User: My target is YhcF, a GntR-family DNA-binding transcriptional regulator from Sporosarcina.

Its sequence is: MLEMDGEKPIYVQIAEWLEREIIDETLKTDAKVYSQYQLAELFNINPATAGKGLTILLDAELIYKKRGLGTFVSADARKKLLAKRKDRTLRRLVHELLDEAKLLGIEEEQLFQLIRAERKERL

My starting design, a 66-residue minibinder, is: SEAERAARIIERKLRAIEESGDDDSPEGFRIIDDLVALAREAGASPAFLRRLKQNHPIFYHKLLQQ

What does the site look like?

Reply: The target offers Trp17, Glu21, Asp24, Tyr37, Gln38, Glu41 and Leu42 on helices, and Glu25, Thr26, Leu27, Tyr34 and Ser35 in loops, so hydrophobic side chains lie among acidic and polar ones. Every structure here, and every gain, loss or lack of change, is a computational estimate rather than a measurement.

User: The binder's loop residue Asp24 hydrogen-bonds to target Ser35 and touches Gln38, while its Phe29, in helix 2, rests against target Tyr37, Gln38 and Glu41. How does binding shift, if at all, with D24Q/F29V?

Reply: Predicted binding shifts sharply downward, and the mutant has no reliable placement on the target. Valine probably covers too little of the ring's footprint, and glutamine may overshoot Ser35, but the two effects can't be separated.

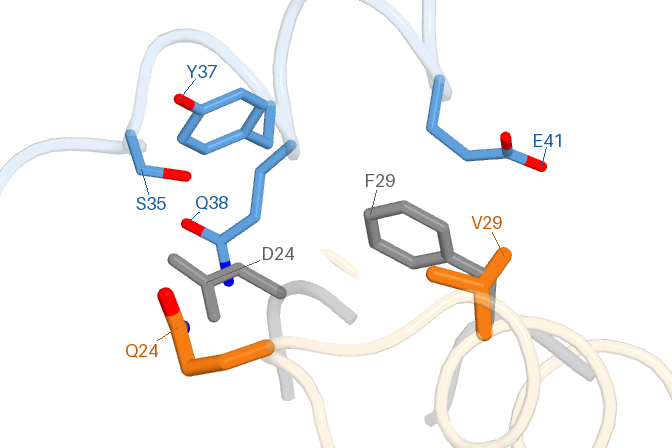
D24Q/F29V is overlaid on the parent's pose, with old side chains gray, new ones orange, and target Ser35, Tyr37, Gln38 and Glu41 blue. Here and below, any dashes link polar atoms that lie close in one sampled model; a bond that most other predictions lack is treated as absent in the text.

User: Binder Lys53, in helix 3, touches target Thr26, and binder Pro57, in helix 4, sits against target Tyr34. Is K53T/P57A predicted to strengthen or weaken binding?

Reply: It is predicted to weaken it greatly, leaving the complex too uncertain to read contacts from. Both swaps shrink a contacting side chain, which may leave the target's loops without support.

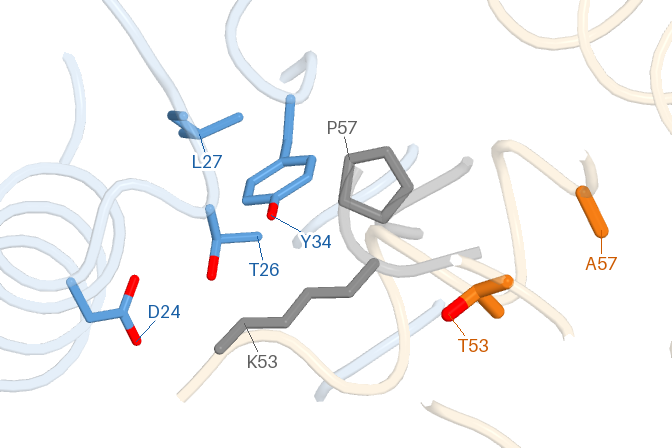
K53T/P57A is overlaid on the parent's pose beside target Asp24, Thr26, Leu27 and Tyr34.

User: Asp34, in the binder's helix 2, has no lasting contact with the target. Should D34A bind worse than the parent?

Reply: No, it is expected to bind about the same, and the starting design remains the parent. Alanine doesn't engage the target either, which probably explains the indifference.

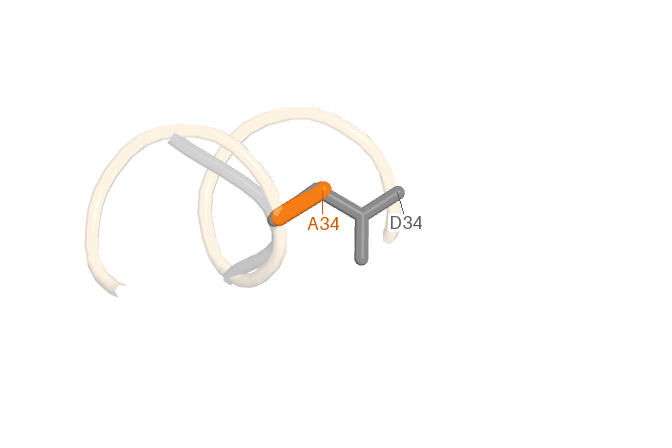
D34A is shown with no target residue near enough to draw.

User: Binder Ser25 lies in a loop without a consistent target partner, and binder Lys53 leans on target Thr26. Should S25T/K53R go into the affinity-maturation round?

Reply: Yes; it boosts predicted binding, and this mutant becomes the parent. Arg53 still lies against target Thr26 and now hydrogen-bonds to it. It also forms a salt bridge with the target's Asp24 and a hydrogen bond to that residue's backbone. Arginine's broad, positive tip can serve several oxygens at once, which suits this acidic patch. Binder Thr25 gains no partner, so the contacts point toward arginine, though neither swap is tested alone.

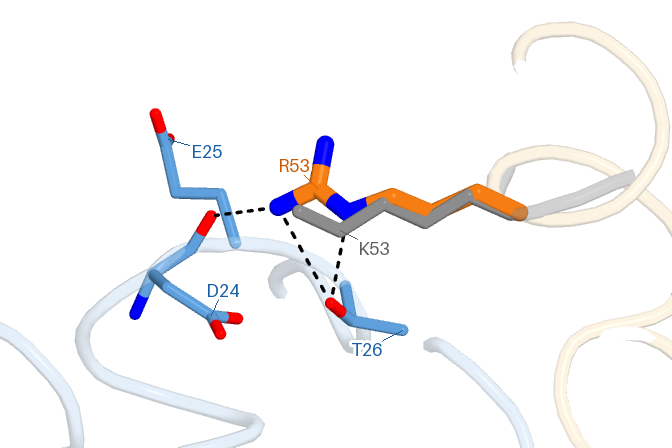
K53R is shown with target Asp24, Glu25 and Thr26.

User: Binder Phe29 covers target Tyr37, Gln38 and Glu41, and binder Ile58, in helix 4, nestles among target Tyr34, Gln38 and Leu42. Will the target be bound less tightly after F29H/I58D?

Reply: Yes, far less tightly in the prediction, with no dependable bound arrangement. Both swaps make hydrophobic contacts more polar. Aspartate may be costly because it would have to shed water beside target Leu42 and sit near the negative Glu41.

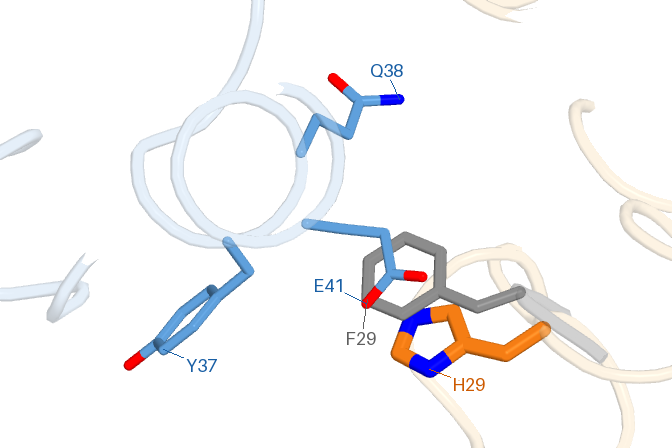
F29H is overlaid on the parent's pose beside target Tyr37, Gln38 and Glu41.

User: The binder's Asp24 hydrogen-bonds to target Ser35 and lies against it and Gln38. Its loop residue Gln65 hydrogen-bonds to the backbone of target Leu42. Which way, if any, does binding move with D24E/Q65M?

Reply: Computed binding moves downward, so the parent stays. Binder Glu24 keeps touching target Gln38 and reaches Lys32 for a salt bridge, but loses the bond to Ser35. Binder Met65 exchanges the backbone hydrogen bond for packing against target Leu42 and Phe43. The new contacts apparently don't repay the lost ones, though either swap could be responsible.

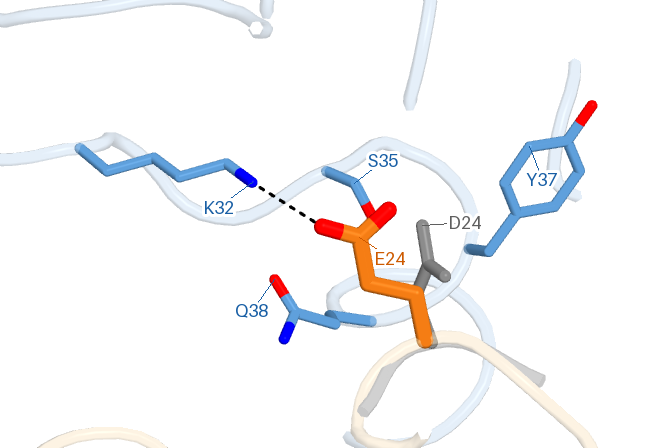
D24E is shown with target Lys32, Ser35, Tyr37 and Gln38.

User: With binder Asp24 at target Ser35 and Gln38, and binder Phe29 along the target's Tyr37 helix, would D24N/F29L strengthen or weaken binding?

Reply: It is predicted to weaken it severely, and no clear docking emerges. Both swaps look mild, but asparagine removes a charge that may reinforce the Ser35 bond, and leucine lacks a flat aromatic face. Either loss could matter.

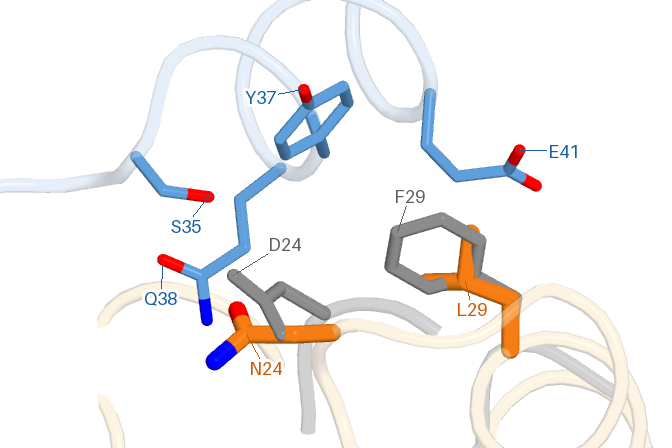
D24N/F29L is overlaid on the parent's pose beside target Ser35, Tyr37, Gln38 and Glu41.

User: Lys62, in the binder's helix 4, forms a salt bridge with target Glu41, which binder Phe29 also touches. Should F29R/K62L bind worse than the parent?

Reply: Yes, it is expected to bind much worse, and its position on the target is unresolved. Leucine can't form the salt bridge. Arginine could in principle pair with Glu41 instead, but that doesn't seem to make up for removing both ring and lysine.

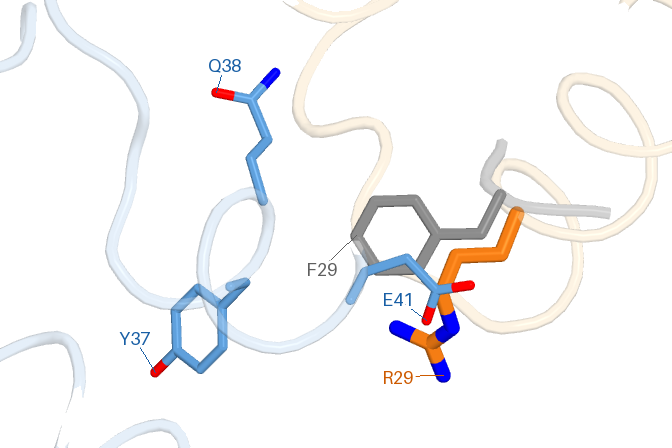
F29R is overlaid on the parent's pose beside target Tyr37, Gln38 and Glu41.

User: Binder Phe29 meets target Tyr37, Gln38 and Glu41, and binder Arg53 bonds to target Asp24 and Thr26. Does F29M/R53K belong in affinity maturation?

Reply: No; it badly undermines predicted binding and gives no trustworthy complex. Lysine presumably gives up arginine's hydrogen bonds. Yet the starting design docks with lysine there, so suspicion also falls on flexible methionine replacing a rigid ring.

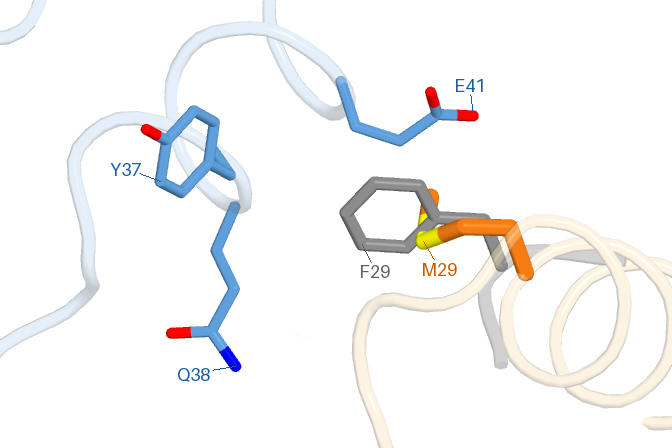
F29M is overlaid on the parent's pose beside target Tyr37, Gln38 and Glu41.

User: The binder's loop residue Asp23 hydrogen-bonds to target Gln38 through both backbone and side chain, and its Lys62 pairs with target Glu41. Will the target be held less tightly after D23M/K62Q?

Reply: Yes, much less tightly as modelled, with no settled binding mode. Methionine is a poor hydrogen-bond partner and glutamine has no charge, so lost polar pairing at either position is a plausible cause.

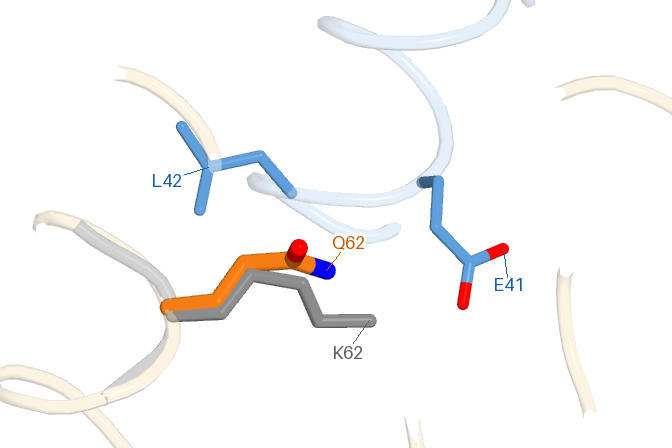
K62Q is overlaid on the parent's pose beside target Glu41 and Leu42.

User: In the parent carrying S25T/K53R, binder Asp34 still lacks a regular target partner. How does binding shift, if at all, with D34A here?

Reply: Predicted binding hardly shifts, and the swap isn't kept. Alanine again makes no persistent contact, suggesting that this position contributes little in either background.

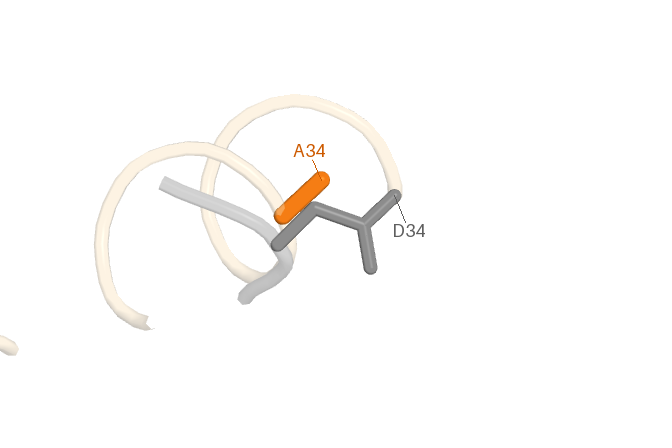
D34A is shown without target residues, as none is close enough.

User: Binder Phe29 presses against target Tyr37, Gln38 and Glu41. Is F29H alone predicted to strengthen or weaken binding?

Reply: It is predicted to weaken it drastically, and the binder finds no convincing seat. This swap is therefore damaging even without I58D. Histidine is flat but smaller and more polar, so the patch seems to need a ring that is also broad and hydrophobic. That fits the losses in the mutants carrying valine, leucine, arginine or methionine here.

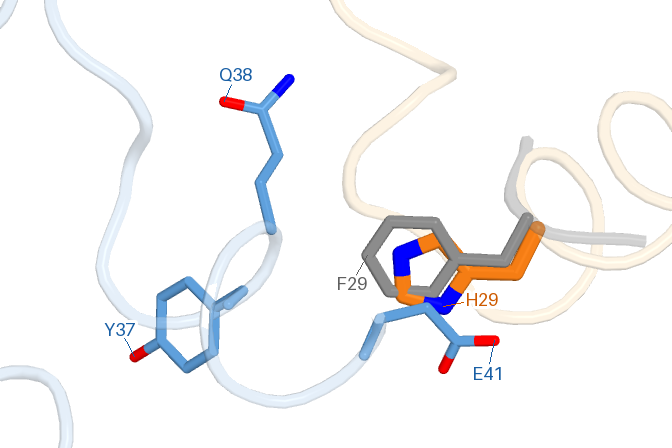
F29H is overlaid on the parent's pose beside target Tyr37, Gln38 and Glu41.

User: His61, in the binder's helix 4, contacts target Trp17, Glu21 and Leu42, and hydrogen-bonds to Glu21. Should H61D bind worse than the parent?

Reply: Yes, far worse by prediction, with no reliable structure for the complex. Aspartate removes the ring from beside Trp17 and Leu42, and probably repels Glu21 where histidine can donate a hydrogen bond.

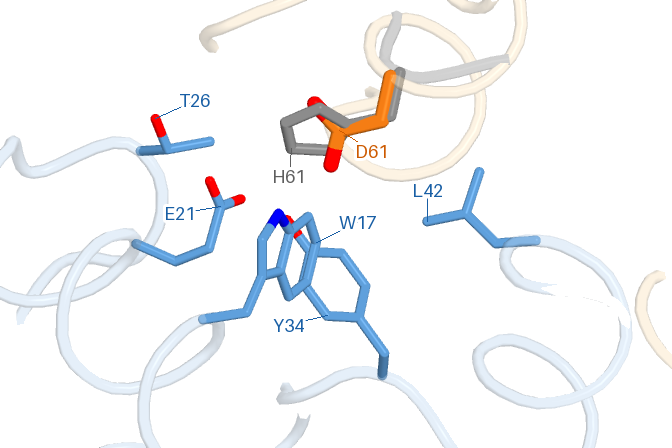
H61D is overlaid on the parent's pose beside target Trp17, Glu21, Thr26, Tyr34 and Leu42.

User: Binder Asp24 bonds to target Ser35 and touches Gln38, and binder Pro57 rests on target Tyr34. Should D24V/P57L go forward to affinity maturation?

Reply: No; computed binding falls steeply, and the mutant can't be placed with confidence. Valine's side chain can't hydrogen-bond, while leucine may fit poorly where compact proline meets the tyrosine. Their shares of the loss are unknown.

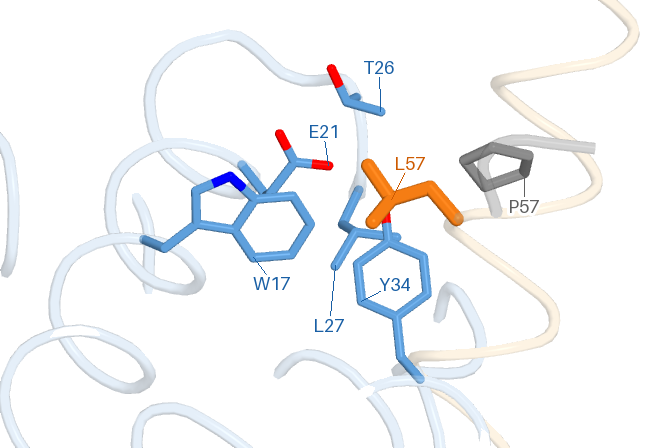
P57L is overlaid on the parent's pose beside target Trp17, Glu21, Thr26, Leu27 and Tyr34.

User: Binder Ile58 sits among target Tyr34, Gln38 and Leu42. Will the target be bound less tightly after I58F?

Reply: No, it is predicted to be bound far more tightly, and this mutant becomes the parent. Phe58 keeps those neighbours and also reaches target Glu41. Elsewhere, binder Asp24 now touches target Tyr37, binder Pro57 meets target Leu27, and binder His61 meets target Tyr34. The larger ring probably fills this partly hydrophobic patch better and lets the surrounding interface settle closer.

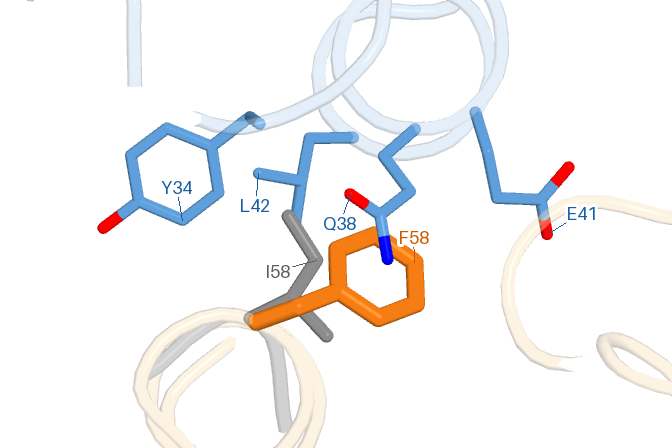
I58F is shown with target Tyr34, Gln38, Glu41 and Leu42.

User: Binder Pro57 now lies against target Leu27 and Tyr34, and binder Phe58 against target Tyr34, Gln38, Glu41 and Leu42. How does binding shift, if at all, with P57A/F58A?

Reply: It shifts far downward in the prediction, with no well-defined complex, so the parent stays. Alanine's methyl groups probably leave much of that surface uncovered, though neither swap is isolated.

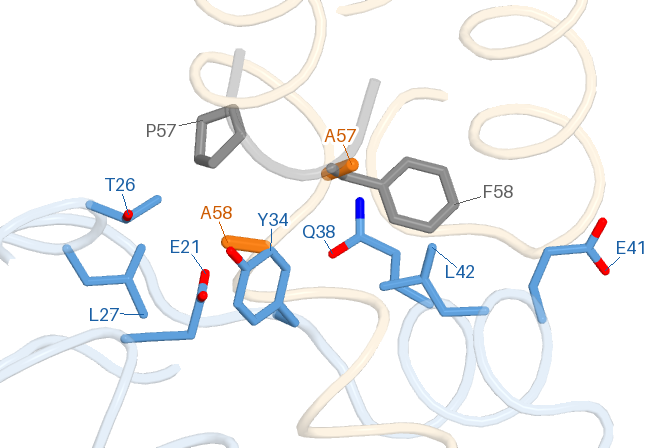
P57A/F58A is overlaid on the parent's pose beside target residues including Leu27, Tyr34, Gln38, Glu41 and Leu42.

User: Which design comes out best overall?

Reply: The one carrying S25T/K53R/I58F, which is predicted to bind far better than the start and has a confidently modelled interface.

Its sequence is: SEAERAARIIERKLRAIEESGDDDTPEGFRIIDDLVALAREAGASPAFLRRLRQNHPFFYHKLLQQ

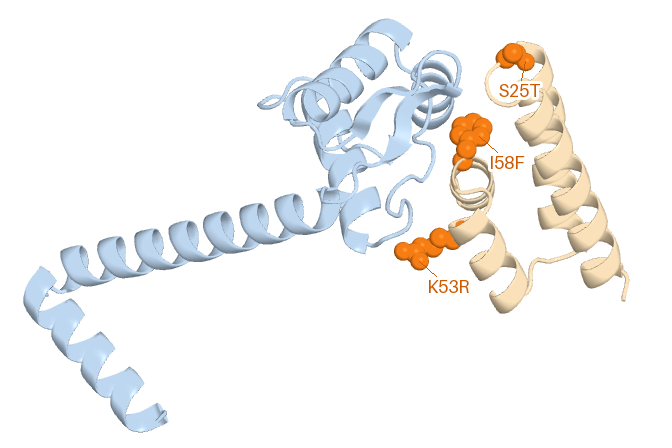
The whole final complex shows the target in pale blue and the binder in pale orange, with the S25T/K53R/I58F side chains as orange spheres.

User: What does this target want from a binder?

Reply: The predictions favor a core of rings on the binder: Phe29 against target Tyr37, Gln38 and Glu41; Phe58 against target Tyr34, Gln38, Glu41 and Leu42; and His61 beside target Trp17 and Leu42, hydrogen-bonding to Glu21 and Tyr34. Single swaps support each of these choices.

Around that core, they favor compact Pro57 against target Leu27 and Tyr34, and well-matched polar partners: Arg53 for target Asp24 and Thr26, Lys62 for target Glu41, Gln65 for the backbone of target Leu42, and the binder's Asp23 and Asp24 for target Gln38 and Ser35. These preferences are less certain because they rest on paired swaps. Binder position 34 accepts aspartate or alanine.

The predictions argue against shrinking the core side chains, replacing Phe29 with something polar or merely aliphatic, placing acids near target Glu21 or Glu41, and assuming that a new contact will repay a lost hydrogen bond.